# Editing a minibinder against a Rickettsia TrbG/VirB9 protein

The target is a TrbG/VirB9 family P-type conjugative transfer protein from an unclassified Rickettsia, possibly just one domain of it.

Target sequence: MMKFKKFLQLLSLFLFIDITHAYDINHIGYGKEIPLTKDYRIRQYLYNPNEIFLLVIHHGFQSYIEVEKSEAIQTISLGDSYSWSINVLDNRVFIKSLEKYLQTNMTIITNKRIYQFDLVSKELDEYKERDFVYAIKFSYL

Starting binder, 72 residues: EVIIVRFDEEGDEAFLEAFVDALEKAIEDNDTNIIGEETFRRIVEPYSKSKGLSPELKERLLRAYEAFKAAQ

Modelled complex:
């Protein structure tokens, strides 16, 4: 009985590796903005469980992600967290970059949904002030 | 309370534990919209060669993956 359980565990590990190697995950594209806000610095997306959302953070500024009002944020994970400041208030995640020119991923787990983001840190360019993102919000089906 | 998980070996397991807990609850609730199959793979792929994850956790992730794949 103990050897049979070990065999099943080893088989599961082997299948787990096969699953992660069998697909080209580079096909996941970024979610596209919906032009529903009056201010272009407030970006609205349609939530899709198969999409990654790009958030550009400008060094020295704060941006936030807003999930649905009834969602409870439970876990936030960062691939590289030493250079990012994260604060949660209700259904909002406030983010600051502590350095320029960083890239990482971020996952937000709520009681309803899992959100996947790529975070990019830039310096705000005078000629590209329209690139500044104050807030990211979502619509839901 | 919100748990912020930072990248390291201990944080990797804590995150995957929270992730699989969320998936298992969604399966119990018949919630098929919590995550998509492709995003699931995107999240777990960095851990495919991880040496620090327990076999039990990997088995739970596999079961959750198959459940969500079947519901898609």
């Amino acid at each position: 009985m103990m050897k049979f359980k070990k065999f099943l565990q080893l088989l599961s590990l082997f299948l787990f590796i096969d699953i992660t190697h069998a697909y080209d995950i580079n096909h996941i594209g970024y979610g596209k903005e919906i032009p529903l806000t009056k201010d272009y610095r407030i970006r609205q997306y349609l939530y899709n469980p198969n999409e990654i959302f790009l958030l550009v953070i400008h060094h020295g500024f704060q941006s936030y992600i807003e999930v649905e009002k009834s969602e409870a944020i439970q876990t936030i994970s960062l691939g590289d967290s030493y250079s990012w400041s994260i604060n949660v208030l209700d259904n909002r995640v406030f983010i600051k970059s502590l350095e320029k020119y960083l890239q990482t991923n971020m996952t937000i787990i709520t009681n309803k949904r899992i959100y996947q983001f790529d975070l990019v840190s830039k310096e705000l360019d005078e000629y590209k002030e329209r690139d500044f993102v104050y807030a990211i919000k979502f619509s839901y089906l | 309370e919100v748990i912020i998980v930072r990248f390291d070996e201990e944080g990797d397991e804590a995150f995957l534990e929270a992730f699989v807990d969320a998936l298992e609850k969604a399966i119990e609730d018949n919630d098929t919209n919590i995550i998509g199959e492709e995003t699931f793979r995107r999240i777990v792929e960095p851990y495919s060669k991880s040496k620090g994850l327990s076999p039990e956790l990997k088995e739970r992730l596999l079961r959750a993956y198959e459940a969500f794949k079947a519901a898609q």

The starting binder's strand pairs with the target's strand from Gln74 to Leu78. Its first helix covers target Thr107, Ile109 and Ile114, and the following loop and second helix meet target Tyr47, Pro49 and Asn50. Its third helix lies along the target's N-terminal stretch.

Nothing here was measured: all structures and effects on binding are computed. Each round edits the parent, meaning the best design so far.

## Round 1: Phe7 to Asp

Q: Binder Phe7 makes a backbone hydrogen bond with target Leu78 and rests against Gly79. Should I prioritize Phe7 to Asp?

A: Yes, predicted binding rises sharply, and this becomes the parent. Asp7 touches the target's Gly79 to Ser81 loop and hydrogen-bonds to Ser81. A small polar group may suit this loop better than a ring, despite the like charge of target Asp80 nearby.

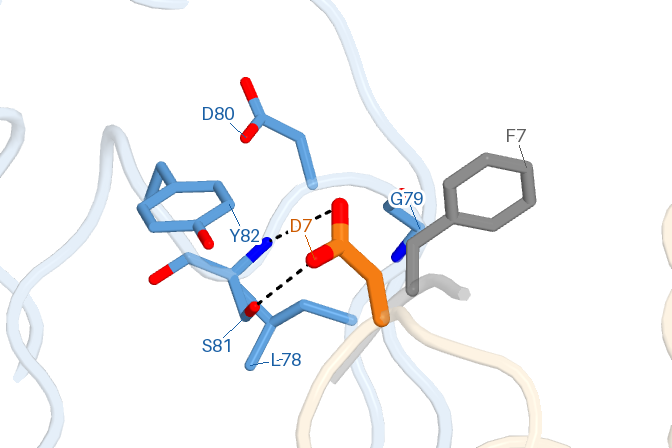
Phe7 to Asp beside target Leu78 through Tyr82, with the old side chain gray, the new one orange and target residues blue. The close-ups each come from a single predicted structure, whose polar contacts are dashed; the text follows the consensus of the predictions, so the two can differ.

## Round 2: Ile4 to Phe, Arg42 to Glu

Q: Binder Ile4 touches target Ile86, while Arg42 contacts target Ile28 and Ile52 and forms a salt bridge with Asp118. Which way do Ile4 to Phe and Arg42 to Glu shift affinity?

A: Predicted affinity drops steeply, and no reliable pose emerges. Glutamate could repel target Asp118, or the ring could crowd the strand; the two effects cannot be separated.

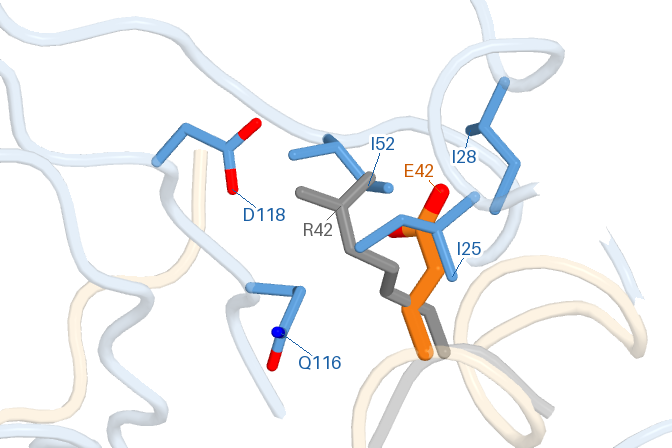
Arg42 to Glu, overlaid on the parent's pose near target Ile28, Ile52 and Asp118.

## Round 3: Glu38 to Lys, Thr39 to Asn

Q: Binder Glu38 grazes target Tyr23, Ile28 and Asn50. Thr39 hydrogen-bonds to the target's Pro49 backbone and touches Asn50 and Glu51. Before I order Glu38 to Lys with Thr39 to Asn, do they hurt binding?

A: No, they are predicted to help, and both carry forward. Each new residue bonds through its backbone to target Asn50. Asn39 also bonds to the backbones of target Pro49 and Glu51 and touches Gln116. The richer polar network plausibly explains the gain, though neither edit is isolated.

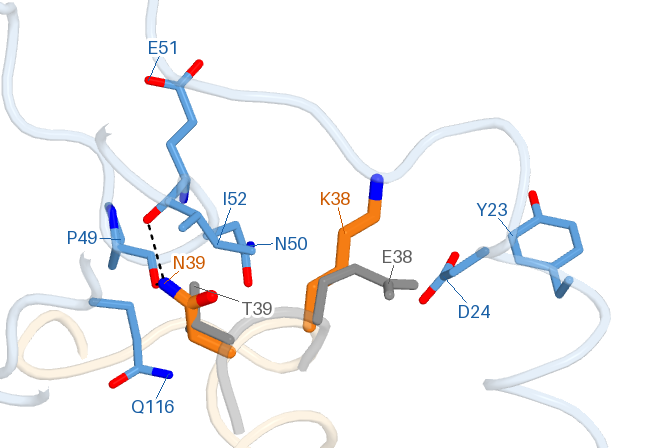
Glu38 to Lys and Thr39 to Asn near target Pro49, Asn50, Glu51 and Gln116.

## Round 4: Phe15 to Leu

Q: Binder Phe15 lies across target Ser77, Thr107 and Ile109. How does Phe15 to Leu compare with the parent?

A: It probably underperforms badly, with no dependable binding pose. Leucine is still hydrophobic, so the ring's size and flat shape seem to matter for covering this patch.

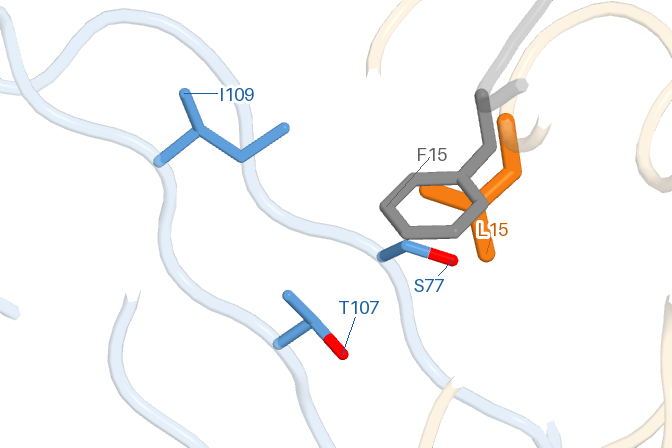
Phe15 to Leu, overlaid on the parent's pose near target Ser77, Thr107 and Ile109.

## Round 5: Glu66 to Gln

Q: Binder Glu66, in the third helix, has no lasting target contact. Does Glu66 to Gln favor or disfavor binding?

A: Neither, by prediction, so the parent stays. Gln66 is equally detached, which likely makes the lost charge unimportant.

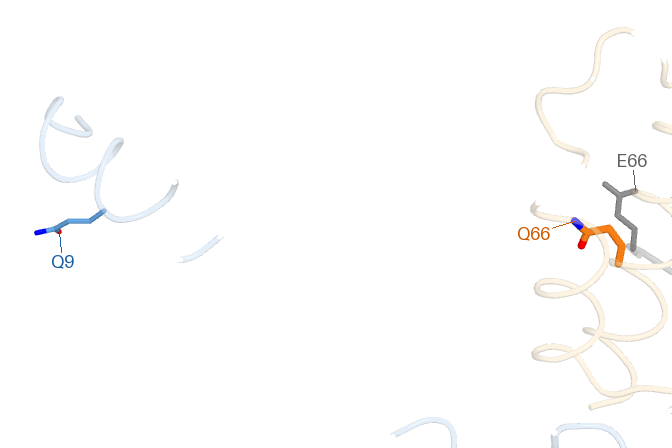
Glu66 to Gln, shown with target Gln9.

## Round 6: Ile35 to Glu, Lys38 to Asn

Q: Binder Ile35 leans on target Ile114, and Lys38 touches target Asn50 and bonds to it through the backbone. Should I prioritize Ile35 to Glu with Lys38 to Asn?

A: No, predicted binding falls sharply and the pose becomes uncertain. A charge against hydrophobic target Ile114 could be costly, but this pair alone cannot assign blame.

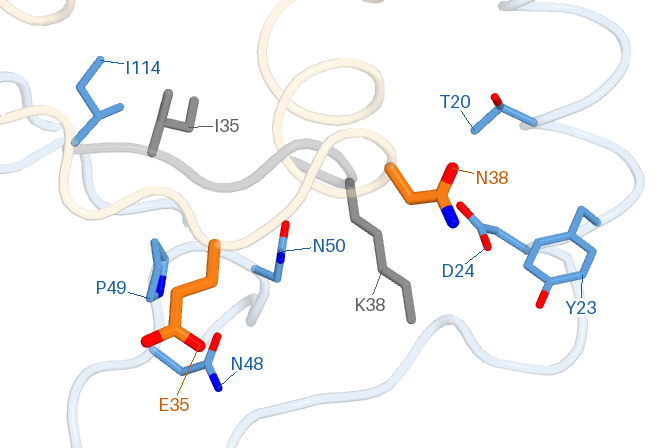
Ile35 to Glu and Lys38 to Asn, overlaid on the parent's pose near target Asn50 and Ile114.

## Round 7: Lys38 to Asn

Q: Binder Lys38 sits against target Asn50. Which way does Lys38 to Asn alone move affinity?

A: Affinity is likely unchanged, and Lys38 stays. Asn38 keeps both the contact and the backbone bond, which needs no particular side chain. That points to Ile35 to Glu as the problem in round 6.

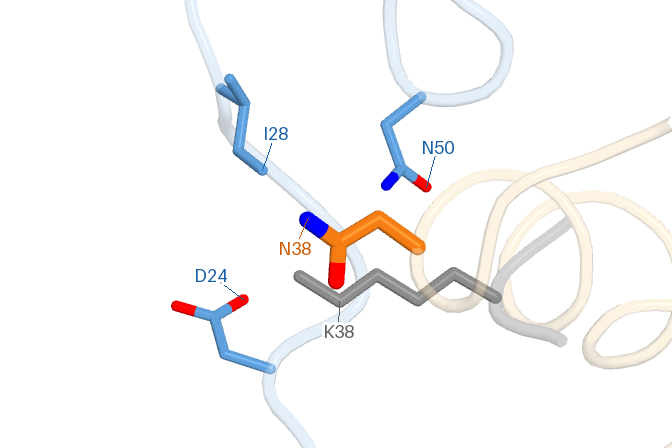
Lys38 to Asn near target Asp24, Ile28 and Asn50.

## Round 8: Val5 to Met, Ile43 to Leu

Q: Binder Val5 pairs with target Ile76 and touches Ser77, while Ile43 rests on target Gln116. Would ordering Val5 to Met with Ile43 to Leu cost me binding?

A: Yes, modelled binding suffers. Met5 keeps the pairing and adds target Thr75, but Leu43 only brushes target Thr107, Ile114 and Gln116. A looser fit at 43 is one possible cause.

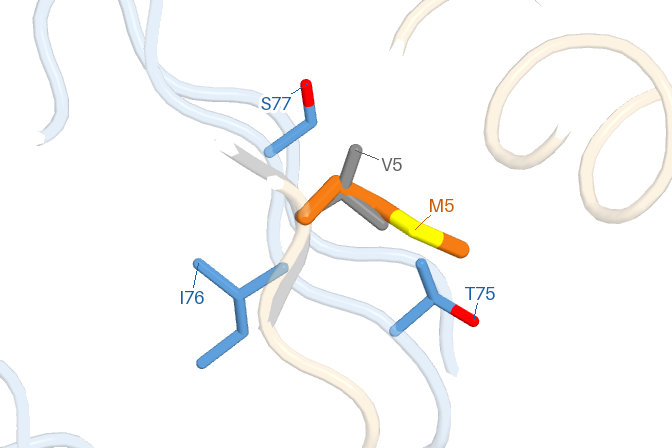
Val5 to Met beside target Thr75, Ile76 and Ser77.

## Round 9: Ala18 to Leu, Ile35 to Asp, Arg42 to Ala

Q: Binder Ala18, Ile35 and Arg42 touch target Thr75, Ile114 and Ile52, respectively. How do Ala18 to Leu, Ile35 to Asp and Arg42 to Ala compare with the parent?

A: The variant probably does far worse, and its placement is unreliable. An acid at 35 echoes round 6, though added bulk at 18 or the shortened side chain at 42 could contribute.

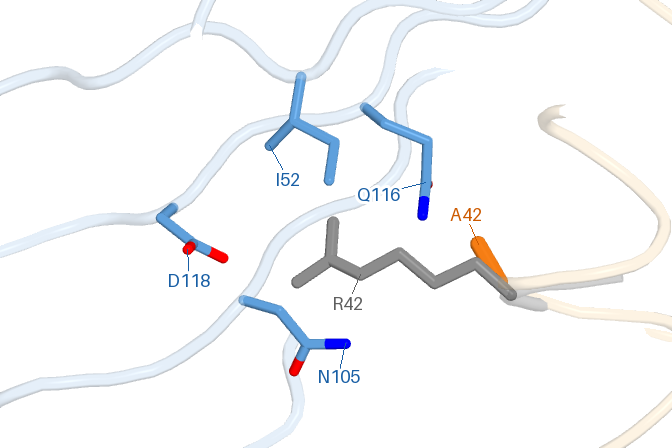
Arg42 to Ala, overlaid on the parent's pose near target Ile52, Gln116 and Asp118.

## Round 10: Val5 to Glu, Ile34 to Trp

Q: Binder Val5 meets target Ile76 and Ser77. Ile34 touches target Lys112, Arg113 and Ile114, and its backbone bonds to Tyr47 and Ile114. Do Val5 to Glu and Ile34 to Trp favor binding?

A: They disfavor it in the prediction. Glu5 preserves valine's contacts, but Trp34 loses both hydrogen bonds and touches only target Ile114. The bulky ring may displace the loop, although the new charge could also matter.

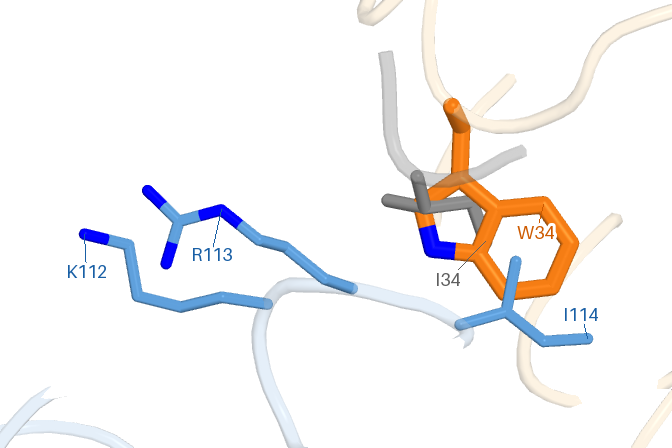
Ile34 to Trp near target Lys112, Arg113 and Ile114.

## Round 11: Ile4 to Glu, Asp7 to Phe, Lys38 to Arg

Q: Binder Ile4 touches target Ile86, Asp7 meets target Gly79 and Ser81, and Lys38 meets target Asn50. Should I prioritize Ile4 to Glu, Asp7 to Phe and Lys38 to Arg?

A: No, expected binding falls a long way. Arg38 holds on to target Asn50, but the strand appears to slip. Glu4 now pairs with target Gln74 and Ile76, Phe7 touches target Leu78 and Ser81, and binder Val2 loses its hydrophobic contacts. Charging position 4 and undoing round 1 are both plausible causes.

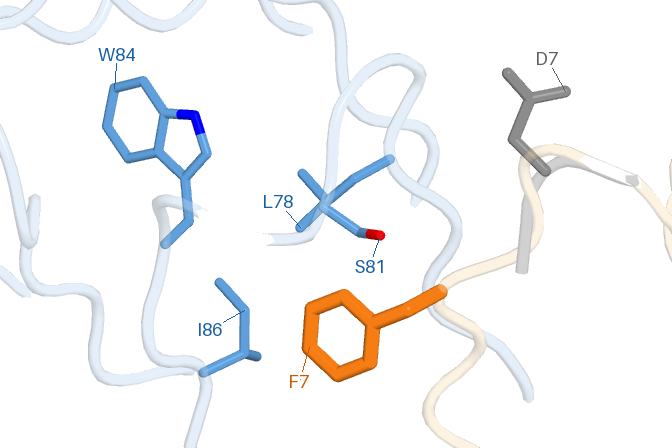
Asp7 to Phe near target Leu78, Ser81, Trp84 and Ile86, with the parent overlaid on the new pose.

## Round 12: Ile43 to Lys

Q: Binder Ile43 contacts target Gln116. In which direction does Ile43 to Lys push affinity?

A: Steeply downward, by prediction, leaving no credible pose. Lysine probably brings a charge into a partly buried spot near target Thr107 and Ile114. Taken with round 8, this suggests that shape may count here too.

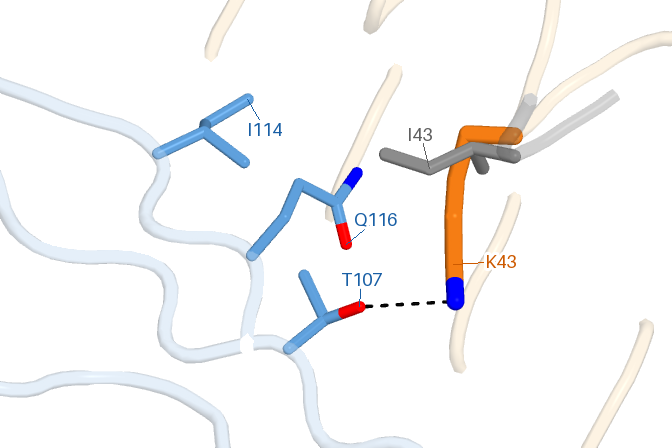
Ile43 to Lys near target Thr107, Ile114 and Gln116.

## Round 13: Gly36 to Trp, Arg41 to Trp, Leu62 to Thr

Q: Binder Gly36 shares a backbone bond with target Pro49, while Arg41 and Leu62 have no persistent target contact. Before I order Gly36 to Trp, Arg41 to Trp and Leu62 to Thr, do they hurt?

A: Yes, predicted binding suffers heavily and no clear pose remains. The loop may need glycine's small size and flexibility, but the other edits could disturb the binder's fold.

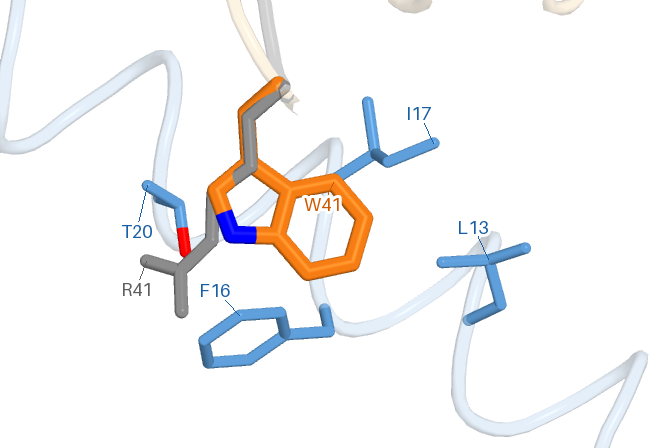
Arg41 to Trp, shown with target Leu13, Phe16, Ile17 and Thr20.

## Round 14: Ser48 to Lys

Q: Binder Ser48 makes no consistent target contact in the parent. How does Ser48 to Lys compare?

A: It probably matches the parent and is not kept. Lys48 finds no stable partner either, so its charge presumably stays in solvent.

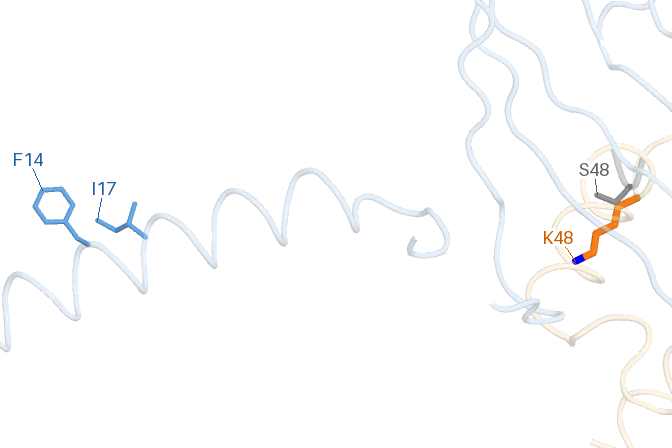
Ser48 to Lys, shown with target Phe14 and Ile17.

## Round 15: Glu1 to Ser, Val5 to Tyr, Glu37 to Leu

Q: Binder Glu1 grazes target Gln74, Val5 meets target Ile76 and Ser77, and Glu37's backbone bonds to target Asn50. Do Glu1 to Ser, Val5 to Tyr and Glu37 to Leu favor binding?

A: They favor it in the model, and all three join the parent. Ser1 and Leu37 keep the old contacts. Tyr5 spans target Thr75 and Ser77 and pairs with both Ile76 and Leu78, while binder Asp7 gains a backbone bond to Leu78. Fuller strand pairing may explain the gain, but no single edit can claim it.

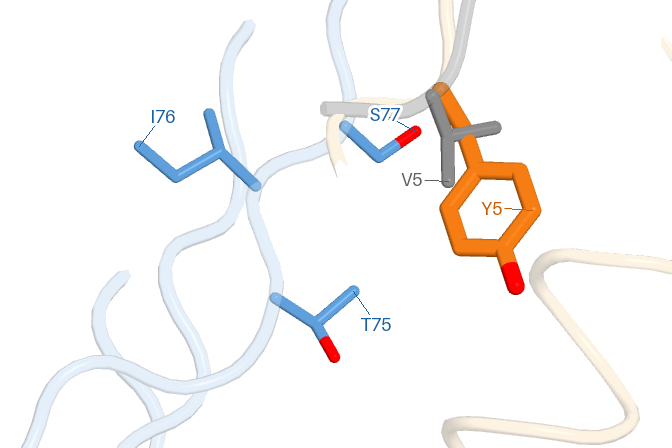
Val5 to Tyr beside target Thr75, Ile76 and Ser77.

## Round 16: Ile3 to Lys, Asn30 to Gly

Q: Binder Ile3 pairs with target Gln74 and Ile76, and Asn30 has no regular target partner. Should I prioritize Ile3 to Lys with Asn30 to Gly?

A: There is no particular reason to, as predicted binding is about the same. Lys3 keeps both bonds, presumably because they use only its backbone, and Gly30 stays clear of the target.

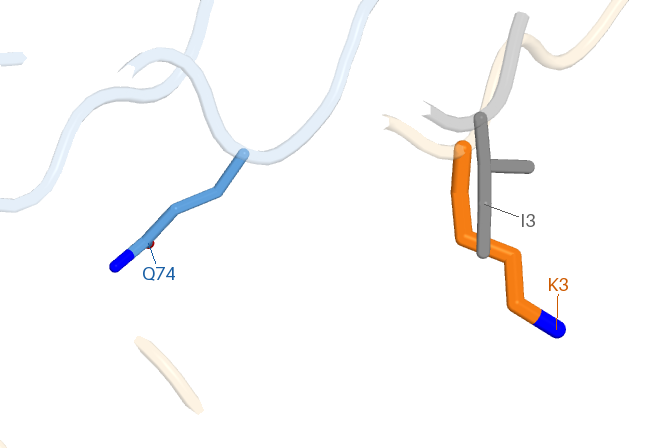
Ile3 to Lys beside target Gln74.

## Round 17: Asp7 to Glu, Leu37 to Asp

Q: Binder Asp7 and Leu37 make backbone bonds to target Leu78 and Asn50, respectively. Which way do Asp7 to Glu and Leu37 to Asp shift affinity?

A: Affinity likely drops. Both bonds survive, and Glu7 reaches target Gly79 and Asp80. The longer acid may feel more repulsion from Asp80, or an acid at 37 may be unfavorable; the contacts do not settle it.

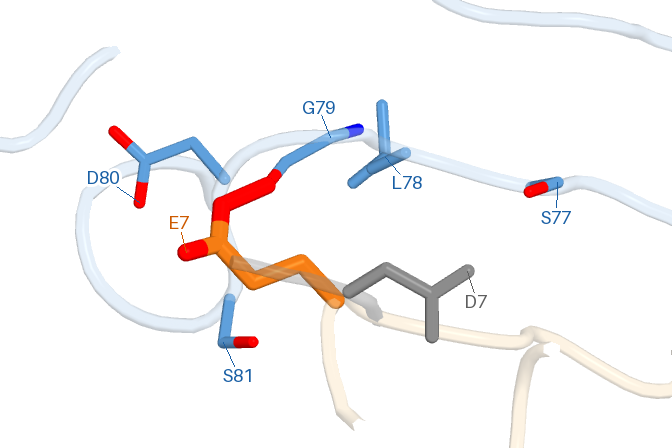
Asp7 to Glu beside target Ser77 through Ser81.

## Round 18: Ile3 to Lys, Ala18 to Val, Asn33 to Asp

Q: Binder Ile3 pairs with target Gln74 and Ile76, Ala18 skims target Thr75 and Ile109, and Asn33 skims target Pro49. If I order Ile3 to Lys, Ala18 to Val and Asn33 to Asp, does binding suffer?

A: No, the set is predicted to be essentially neutral and is left behind. Lys3 and Asp33 keep the old contacts. Val18 settles against target Thr75, perhaps offset by binder Ile4 losing target Ile76 and binder Phe19 losing target Ile109.

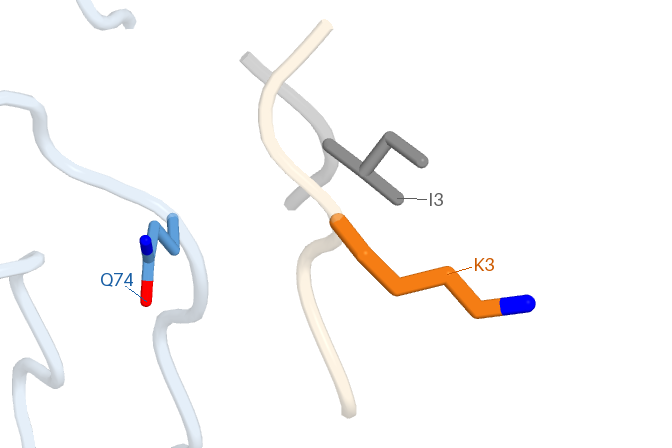
Ile3 to Lys, shown with target Gln74.

## Round 19: Glu9 to Asp, Phe19 to Asp

Q: Binder Glu9 has no sustained target contact, while Phe19 covers target Ile109 and Ile114. How do Glu9 to Asp and Phe19 to Asp compare with the parent?

A: They probably underperform by a wide margin, with no trustworthy pose. Replacing a ring with a charge against two isoleucines is the likelier cause, though it is not tested alone.

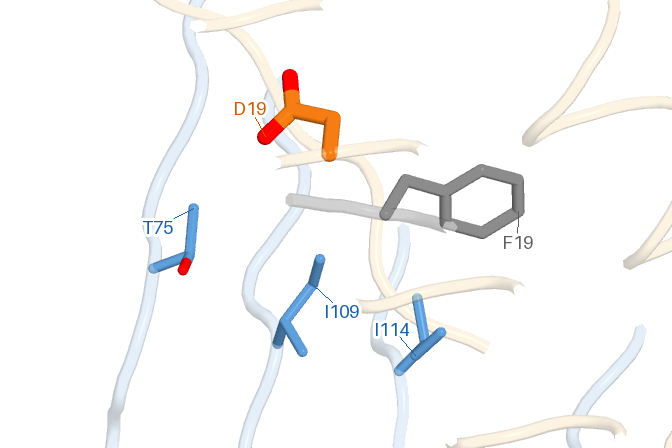
Phe19 to Asp, overlaid on the parent's pose near target Thr75, Ile109 and Ile114.

## The best design

The round 15 design is the best overall, carrying Glu1 to Ser, Val5 to Tyr, Phe7 to Asp, Glu37 to Leu, Glu38 to Lys and Thr39 to Asn. It is predicted to bind far better than the start, with a confidently modelled interface.

Final sequence: SVIIYRDDEEGDEAFLEAFVDALEKAIEDNDTNIIGLKNFRRIVEPYSKSKGLSPELKERLLRAYEAFKAAQ

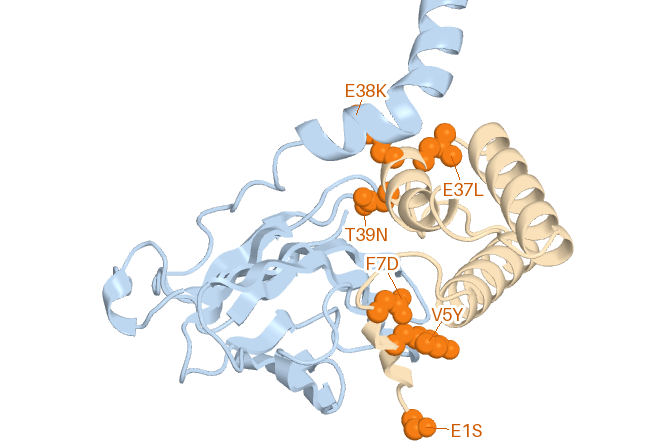
The final complex, with the target pale blue, the binder pale orange and the changed side chains as orange spheres.

## What this target wants

The predictions favor a binder strand paired with target Gln74 to Leu78. Hydrophobic Val2 and Ile4 face target Ile76, Ile86 and Val88, and Tyr5 covers target Thr75 and Ser77. Aspartate clearly beats phenylalanine at binder position 7, beside the target's polar loop.

They also favor aromatic Phe15 and Phe19 over the target's Thr107, Ile109 and Ile114 patch, with Ile34 and Ile35 against target Ile114 and Ile43 against target Gln116. Around the target's Pro49 to Glu51 loop, the preferred design uses Gly36, Asn39 and the backbones of 37 and 38 for hydrogen bonds. Binder Arg42 extends to target Ile25, Ile28 and Ile52.

The best-supported things to avoid are leucine in place of binder Phe15, lysine at 43 and an acid at 35. Combined edits also caution against acids at 4 and 19, tryptophan at 34 or 36, and replacing Arg42. Binder positions 3, 38, 48 and 66 appear to tolerate the polar substitutions tried, with little predicted effect on binding.